# Side-chain preferences at a minibinder interface with a DUF2293 protein

The surface covered by the binder consisted of short helical segments and adjoining loops, where exposed aromatic side chains lay among several acidic ones. It belonged to a DUF2293 domain-containing protein from Hyphomicrobiales, and the 93-residue minibinder met it with its first and third helices.

Target sequence: MNAPTGRRRAIAKALTALLPVAPYSDMERIREDAASRHLKTLPPTIAVWLATVAHVRHVHTDYEKLLAEGYDRDAARFFVVNDINAWLTKWRATRLLDPDDDDA

Starting binder sequence: MSLAEKKRNMRILKKAKKKLIQHLERLRKLHKEGASEAEFLALKATADKEMNAIIPQLAPKSLKRMNRKLKELLSIIQKFANIAEKREKAAAQ

Predicted starting complex, target first:
Amino acid sequence: MNAPTGRRRAIAKALTALLPVAPYSDMERIREDAASRHLKTLPPTIAVWLATVAHVRHVHTDYEKLLAEGYDRDAARFFVVNDINAWLTKWRATRLLDPDDDDA
Amino acid sequence: MSLAEKKRNMRILKKAKKKLIQHLERLRKLHKEGASEAEFLALKATADKEMNAIIPQLAPKSLKRMNRKLKELLSIIQKFANIAEKREKAAAQ
Repeated sequence: MNAPTGRRRAIAKALTALLPVAPYSDMERIREDAASRHLKTLPPTIAVWLATVAHVRHVHTDYEKLLAEGYDRDAARFFVVNDINAWLTKWRATRLLDPDDDDA
Repeated sequence: MSLAEKKRNMRILKKAKKKLIQHLERLRKLHKEGASEAEFLALKATADKEMNAIIPQLAPKSLKRMNRKLKELLSIIQKFANIAEKREKAAAQ
């Protein structure tokens, strides 16, 4: 059984398909996050998507700054949804957040 | 539901979603500008009024979903208003 090697290859493939022009350093961090323990039970494409959204939110938006200003997670997540999508669009991502979706 | 009813519902749903996004962008602008509690509360009232002019036209499943999204939006705008109020009180001291 080569599941760990196979899963990491599937993650890398899904990530390249999702983010064709994202910078290497972002891709490397997202790949690591997608392979993390708390996402390992999810299909690789879903793990990659969730890791991508979390990475952009924490690294490239004001999310943490809003938390520090006293906003709760729901408010901060709601506030930055369009920022995440702008970043994903810049990277030519094949999927965007739906503002009506609770997954953001 | 008939094909005509489905098409009408999808058109109205698209309009409702677009309006919701517009209110989120207004919230972002107000926050960036350091808006007052009063300005956030005015946005909350406008969003409530405008969305309720659209949402009742939706088919039941879409209506329930958009009402939930509206409640979330209004709650979030209120949180921004509350923090603006705290800042105004701190500045007055």

All structures and binding effects described here were computed, and none was measured experimentally. Each design was built from, and compared with, the current lead, meaning the best design up to that point. Mutations were confined to the binder.

## The aromatic patch and its polar border

Mutating Ile21 to Ala and Leu73 to Val was predicted to leave binding about level. Ile21, on helix 1, had only grazed target Asn82, and alanine made no lasting contact. On helix 3, valine rested against target Phe78 as leucine had, suggesting that a smaller hydrophobic group sufficed there. The starting design remained the current lead.

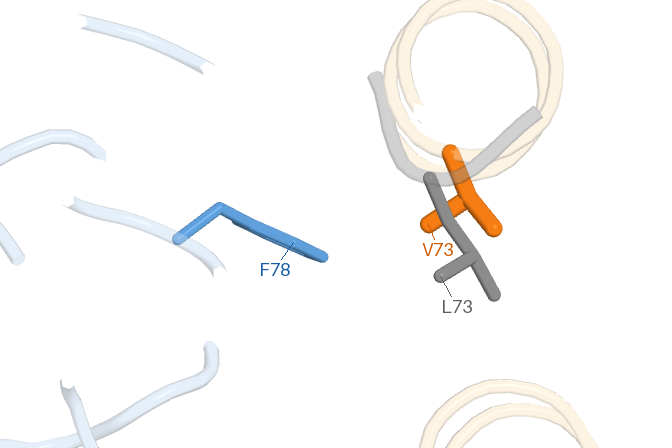
Leu73 to Val is shown beside target Phe78, with the old side chain in gray, the new one in orange and the target in blue. Each close-up shows one of several predicted models, with close polar atoms joined by dashes; only those that persist from model to model count as bonds in the text.

For Leu27 to Tyr with Arg87 to His, the prediction was weaker binding. Both original residues were peripheral, with Leu27 brushing target Phe79 and Arg87 brushing target Glu69 and Tyr71. The variant could not be placed reliably on the target, and those faint contacts did not explain the decline.

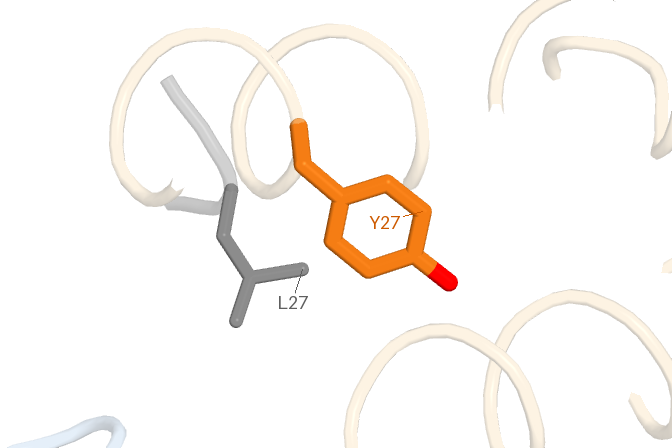
Leu27 to Tyr is laid onto the earlier design's pose, with no target residue near enough to draw.

The computed verdict on Lys79 to Gln with Phe80 to Gln was strongly unfavorable. On helix 3, Lys79 had formed a salt bridge with target Asp72, while Phe80 had lain against target Tyr71 and Phe79. No dependable binding arrangement emerged, plausibly because a charge pair and a nonpolar contact were removed together.

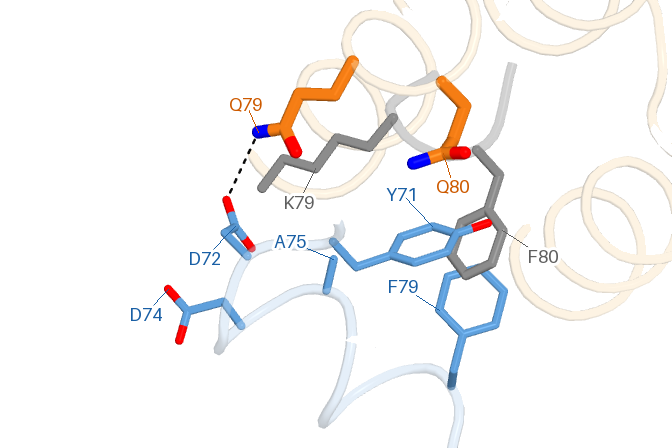
Lys79 to Gln and Phe80 to Gln are shown with target Tyr71, Asp72 and Phe79.

Lys79 to Gln alone was expected to weaken binding. Neutral glutamine could not preserve the salt bridge to target Asp72, and the binder's placement was again uncertain. The milder decline implied that glutamine at position 80 had added to the previous penalty.

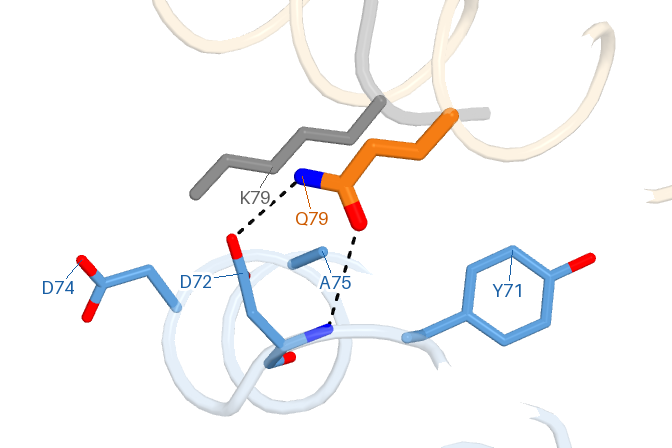
Lys79 to Gln appears near target Tyr71, Asp72, Asp74 and Ala75.

When Glu25 to Asp and Arg87 to Pro were applied, predicted binding fell. Glu25, on helix 1, had hydrogen-bonded to target Asn82. The shorter aspartate may have failed to reach, or proline may have disturbed helix 3, but no reliable structure was available to distinguish these explanations.

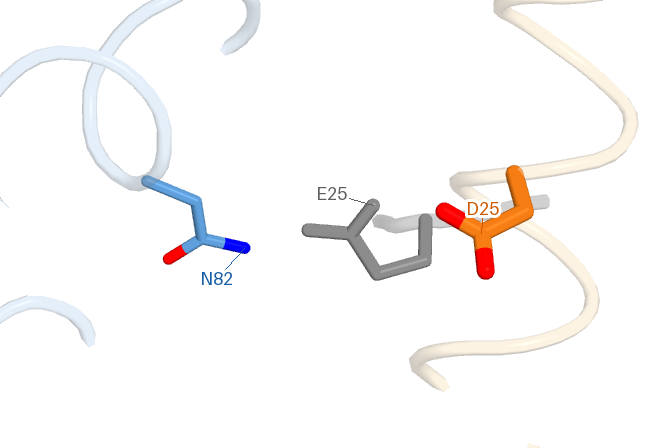
Glu25 to Asp is shown with target Asn82.

For Phe80 to Tyr with Arg87 to Asp, the prediction was a large drop in binding. The complex was poorly defined, leaving the cause open. Tyrosine added a hydroxyl where phenylalanine had met target Tyr71 and Phe79, and aspartate introduced a possibly repulsive charge near target Glu69.

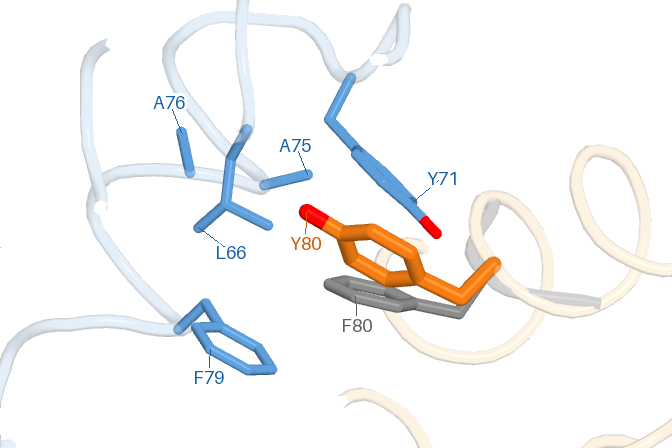
Phe80 to Tyr is laid onto the earlier design's pose among target Leu66, Tyr71 and Phe79.

The modelled effect of Phe80 to Met with Arg87 to Lys was unfavorable. Hydrophobicity and positive charge were both conserved, yet no trustworthy placement resulted. Flexible methionine may have fitted target Tyr71 and Phe79 less well than the ring, although its effect was not isolated. The starting design was still the current lead.

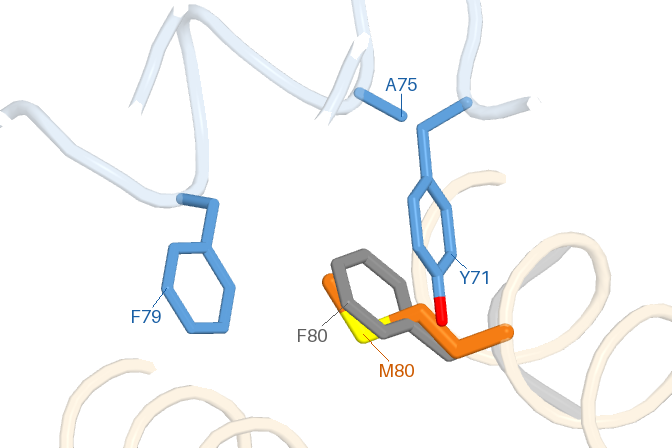
Phe80 to Met is superimposed on the earlier design's pose beside target Tyr71, Ala75 and Phe79.

## Helix 1 and the loop around target Asp72

Leu24 to Lys with Arg28 to Lys was expected to improve binding. Lys24 lay against target Phe78 as leucine had, which lysine's long hydrocarbon stem permits. Lys28 retained arginine's packing against target Phe79 and its salt bridge to target Asp83, but lost the hydrogen bond to the Phe79 backbone. Elsewhere, binder Arg65 gained contact with target Asp102. Extra positive charge may have suited this acidic surface, though the contacts offered no clear explanation. This design became the current lead.

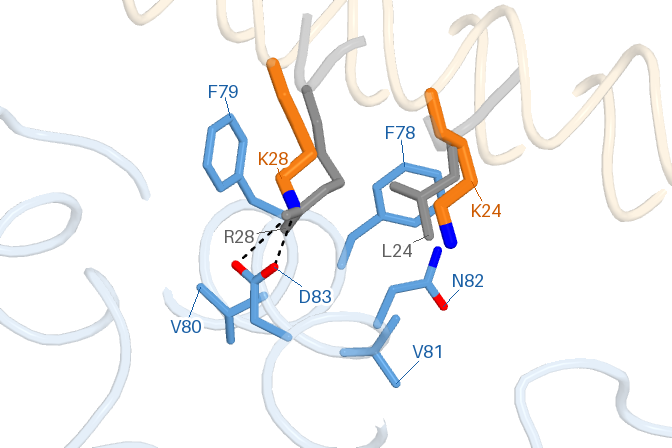
Leu24 to Lys and Arg28 to Lys are shown with target Phe78, Phe79, Asn82 and Asp83.

With Lys28 to Tyr and Lys79 to Gln applied, predicted binding stayed roughly flat. Tyr28 packed against target Phe79 and Asp83 and hydrogen-bonded to the latter, while Gln79 hydrogen-bonded to the side chain and backbone of target Asp72. Two salt bridges thus gave way to neutral bonds, and a new one joined binder Lys32 to target Asp62. Binder His31 lost its bond to target Glu69, and binder Glu72 left target Phe78. Neither mutation was retained.

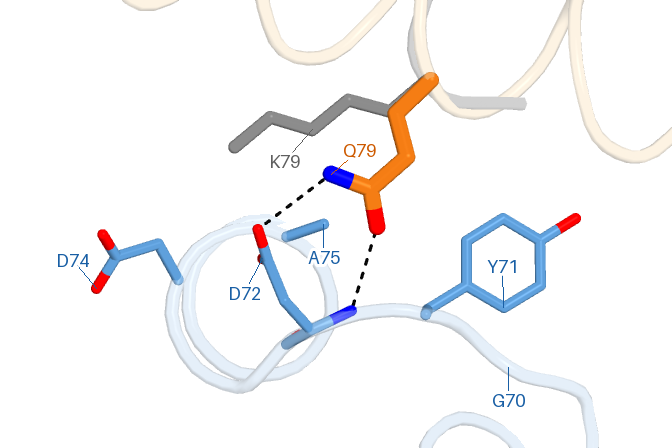
Lys79 to Gln is drawn beside target Gly70, Tyr71 and Asp72.

For Lys79 to Gln alone in the current lead, the prediction was weaker binding. Glutamine again traded the salt bridge for hydrogen bonds to target Asp72, and it also touched target Tyr71. Binder Glu25 and Lys69 gained hydrogen bonds, but His31 lost its packing against target Leu66 and Tyr71, and Arg65 left target Asp102. By comparison, Tyr28 appeared to have offset the cost of glutamine in the preceding design.

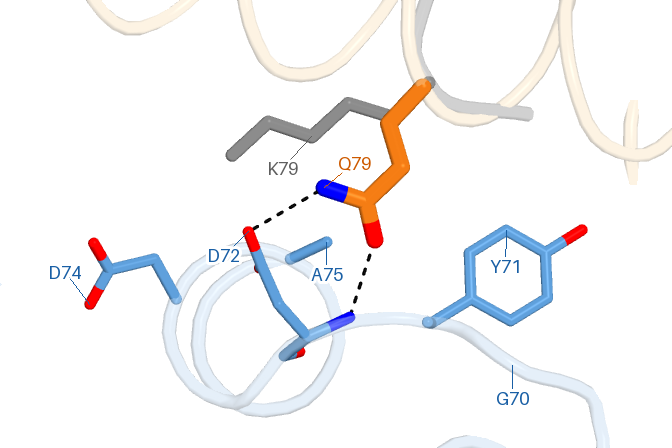
Lys79 to Gln is shown with target Tyr71, Asp72 and Ala75.

The computed verdict on Lys79 to Gln with Phe80 to Met was strongly unfavorable. The pair removed both the salt bridge to target Asp72 and the ring facing target Tyr71 and Phe79, and no credible complex was obtained. Since glutamine alone had cost less, methionine seemed a poor replacement in this setting.

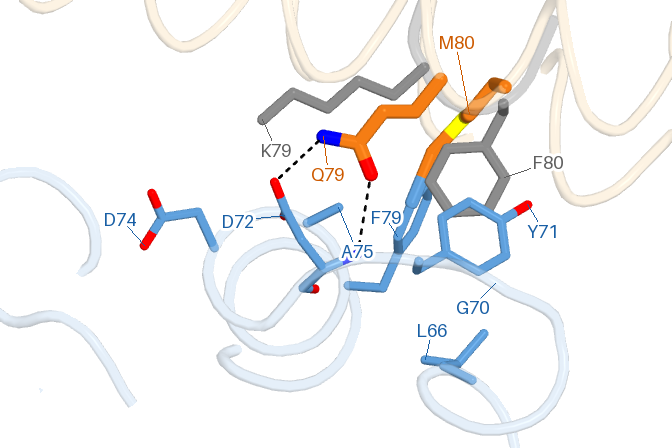
Lys79 to Gln and Phe80 to Met appear among target Leu66, Tyr71, Asp72 and Phe79.

## Along helix 3

Glu72 to Met with Lys79 to His was expected to weaken binding greatly. Glu72 had rested against target Phe78, and Lys79 had paired with target Asp72. Histidine, shorter and mostly uncharged, was unlikely to sustain that pairing, although the variant's position was too uncertain to confirm this.

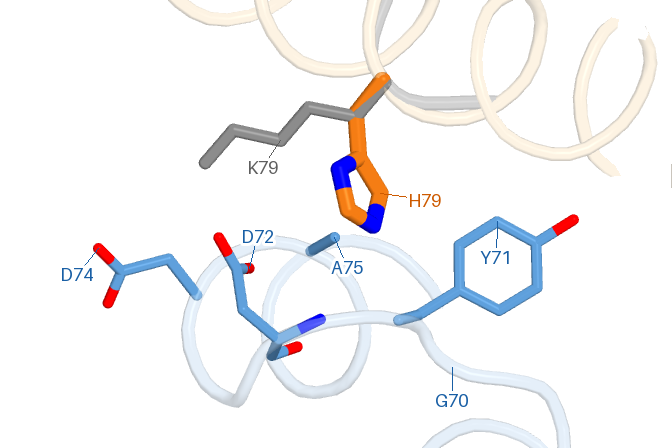
Lys79 to His is laid onto the earlier design's pose near target Tyr71, Asp72 and Asp74.

When Glu72 to Ile was applied, predicted binding scarcely moved. Isoleucine kept the contact with target Phe78, while binder Arg65 lost its contact with target Asp102. The acidic group at binder position 72 therefore seemed dispensable, but a nonpolar replacement offered no advantage.

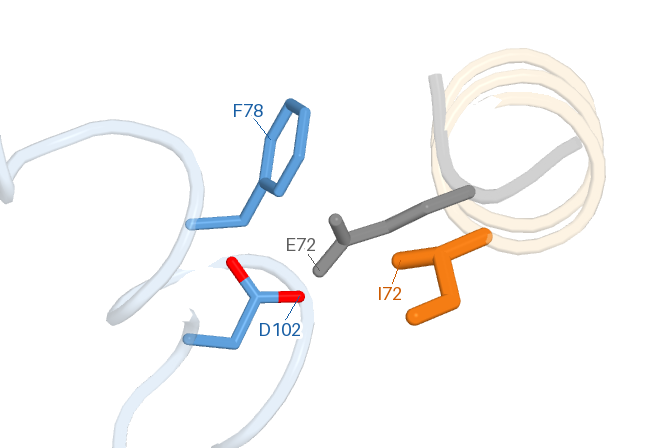
Glu72 to Ile is shown with target Phe78 and Asp102.

For Arg68 to His with Lys79 to Ser, the prediction was reduced binding. Neither residue at position 68 engaged the target steadily, and serine only skimmed target Tyr71, Asp72 and Ala75. Binder Leu27 and Lys28 gained contact with target Phe78, but Lys28 lost target Phe79 and Asp83, and His31 lost target Leu66. Forfeiting two salt bridges probably contributed, and the current lead stood.

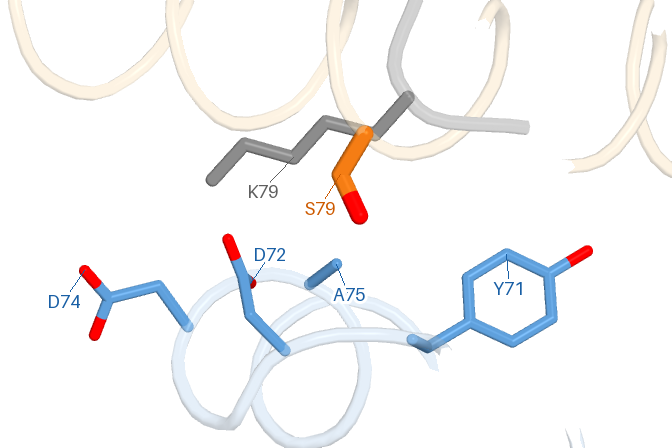
Lys79 to Ser appears beside target Tyr71, Asp72, Asp74 and Ala75.

## Across the two-helix face

The modelled effect of Ile21 to Arg with Phe80 to Ala was favorable. Where isoleucine had made no steady contact, Arg21 formed a salt bridge with target Asp100. Alanine gave up most of the packing against target Tyr71 and Phe79, and the binder shifted. Its Leu27 settled onto target Phe78 and Phe79, Lys28 exchanged target Phe79 and Asp83 for Phe78, and His31 left target Leu66. Alanine may have allowed a rearrangement that the larger glutamine, tyrosine and methionine did not, but those were never paired with Arg21, so neither mutation could be credited alone. Both were carried forward.

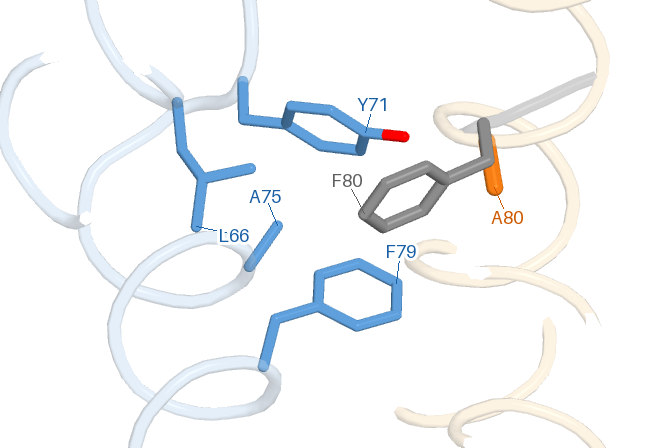
Phe80 to Ala is shown among target Leu66, Tyr71, Ala75 and Phe79.

His31 to Val was expected to weaken binding. Valine preserved this helix 1 contact with target Phe79 and added one with target Tyr71. However, binder Lys28 lost target Phe78, and Arg21 lost its salt bridge to target Asp100, which paired with binder Arg65 instead. These distant changes may have outweighed the local gain, and histidine was kept.

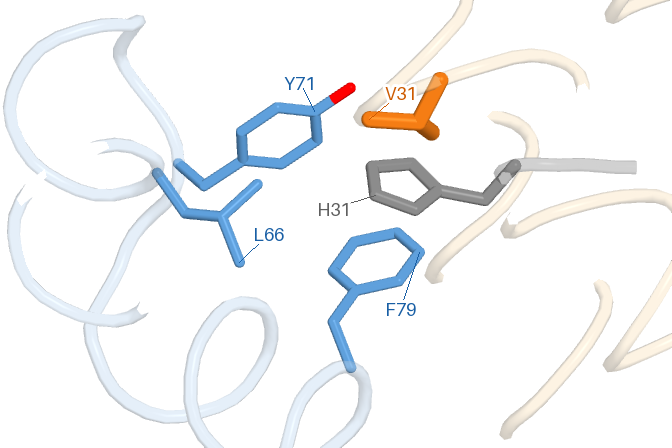
His31 to Val is drawn with target Leu66, Tyr71 and Phe79.

With Glu72 to His and Ile83 to Leu applied, predicted binding remained about the same. Glu72 had no persistent partner in the current lead, whereas histidine packed against and hydrogen-bonded to target Asp74 and Asp102. Leucine covered target Gly70 and Tyr71 as isoleucine had. The added bonds brought no evident net benefit, and neither mutation was adopted.

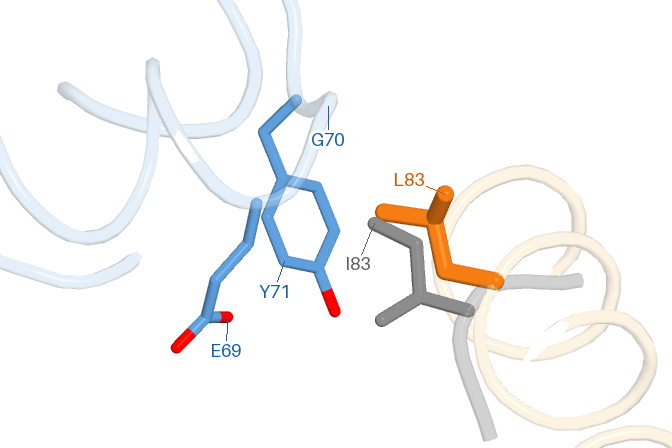
Ile83 to Leu is shown beside target Glu69, Gly70 and Tyr71.

For Lys79 to Gln in the current lead, the prediction was stronger binding. Glutamine replaced the salt bridge with hydrogen bonds to the side chain and backbone of target Asp72 and packed against target Tyr71, while binder Lys69 lost its bond to the backbone of target Asp100. Similar glutamine contacts had earlier accompanied a decline, so they did not explain the reversal; the shifted binder may have presented the amide more suitably. The mutation was retained.

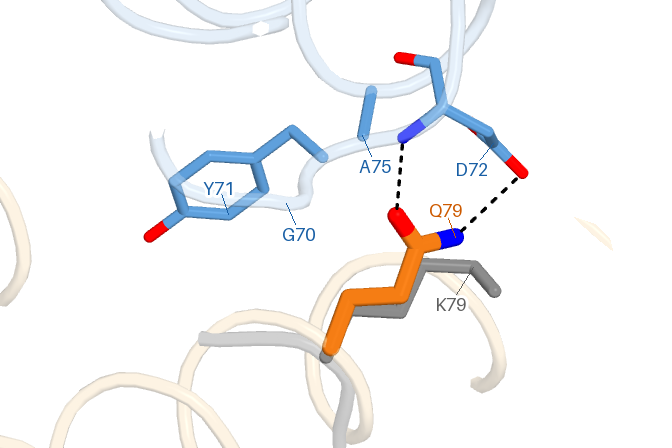
Lys79 to Gln appears with target Gly70, Tyr71, Asp72 and Ala75.

## The interface as a whole

The best design combined Ile21 to Arg, Leu24 to Lys, Arg28 to Lys, Lys79 to Gln and Phe80 to Ala. Its predicted binding was far better than that of the start, and its interface was modelled with confidence.

Final binder sequence: MSLAEKKRNMRILKKAKKKLRQHKERLKKLHKEGASEAEFLALKATADKEMNAIIPQLAPKSLKRMNRKLKELLSIIQQAANIAEKREKAAAQ

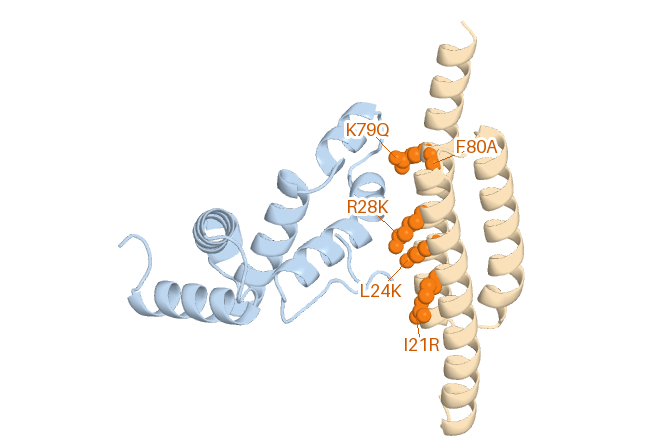
The whole final complex is shown with the target in pale blue, the binder in pale orange and side chains differing from the start as orange spheres.

The predictions favored covering the target's aromatic patch with aliphatic groups: binder Leu27 and Ile76 over target Phe78 and Phe79, the long Lys24 and Lys28 side chains against Phe78, and a branched hydrophobic residue at position 83 over target Gly70 and Tyr71. Polar partners completed the interface, with binder Arg21 reaching target Asp100 and His31 both touching target Phe79 and hydrogen-bonding to target Tyr71. Binder positions 72 and 73 tolerated some variation.

Preferences at binder positions 79 and 80 depended on context. Lysine was favored opposite target Asp72 while Ile21 and Phe80 were present, and glutamine once Arg21 and Ala80 had replaced them. The predictions disfavored valine at position 31, as well as designs carrying serine or histidine at 79, or glutamine, methionine or tyrosine at 80, although those substitutions at 79 and 80 were only examined alongside other mutations.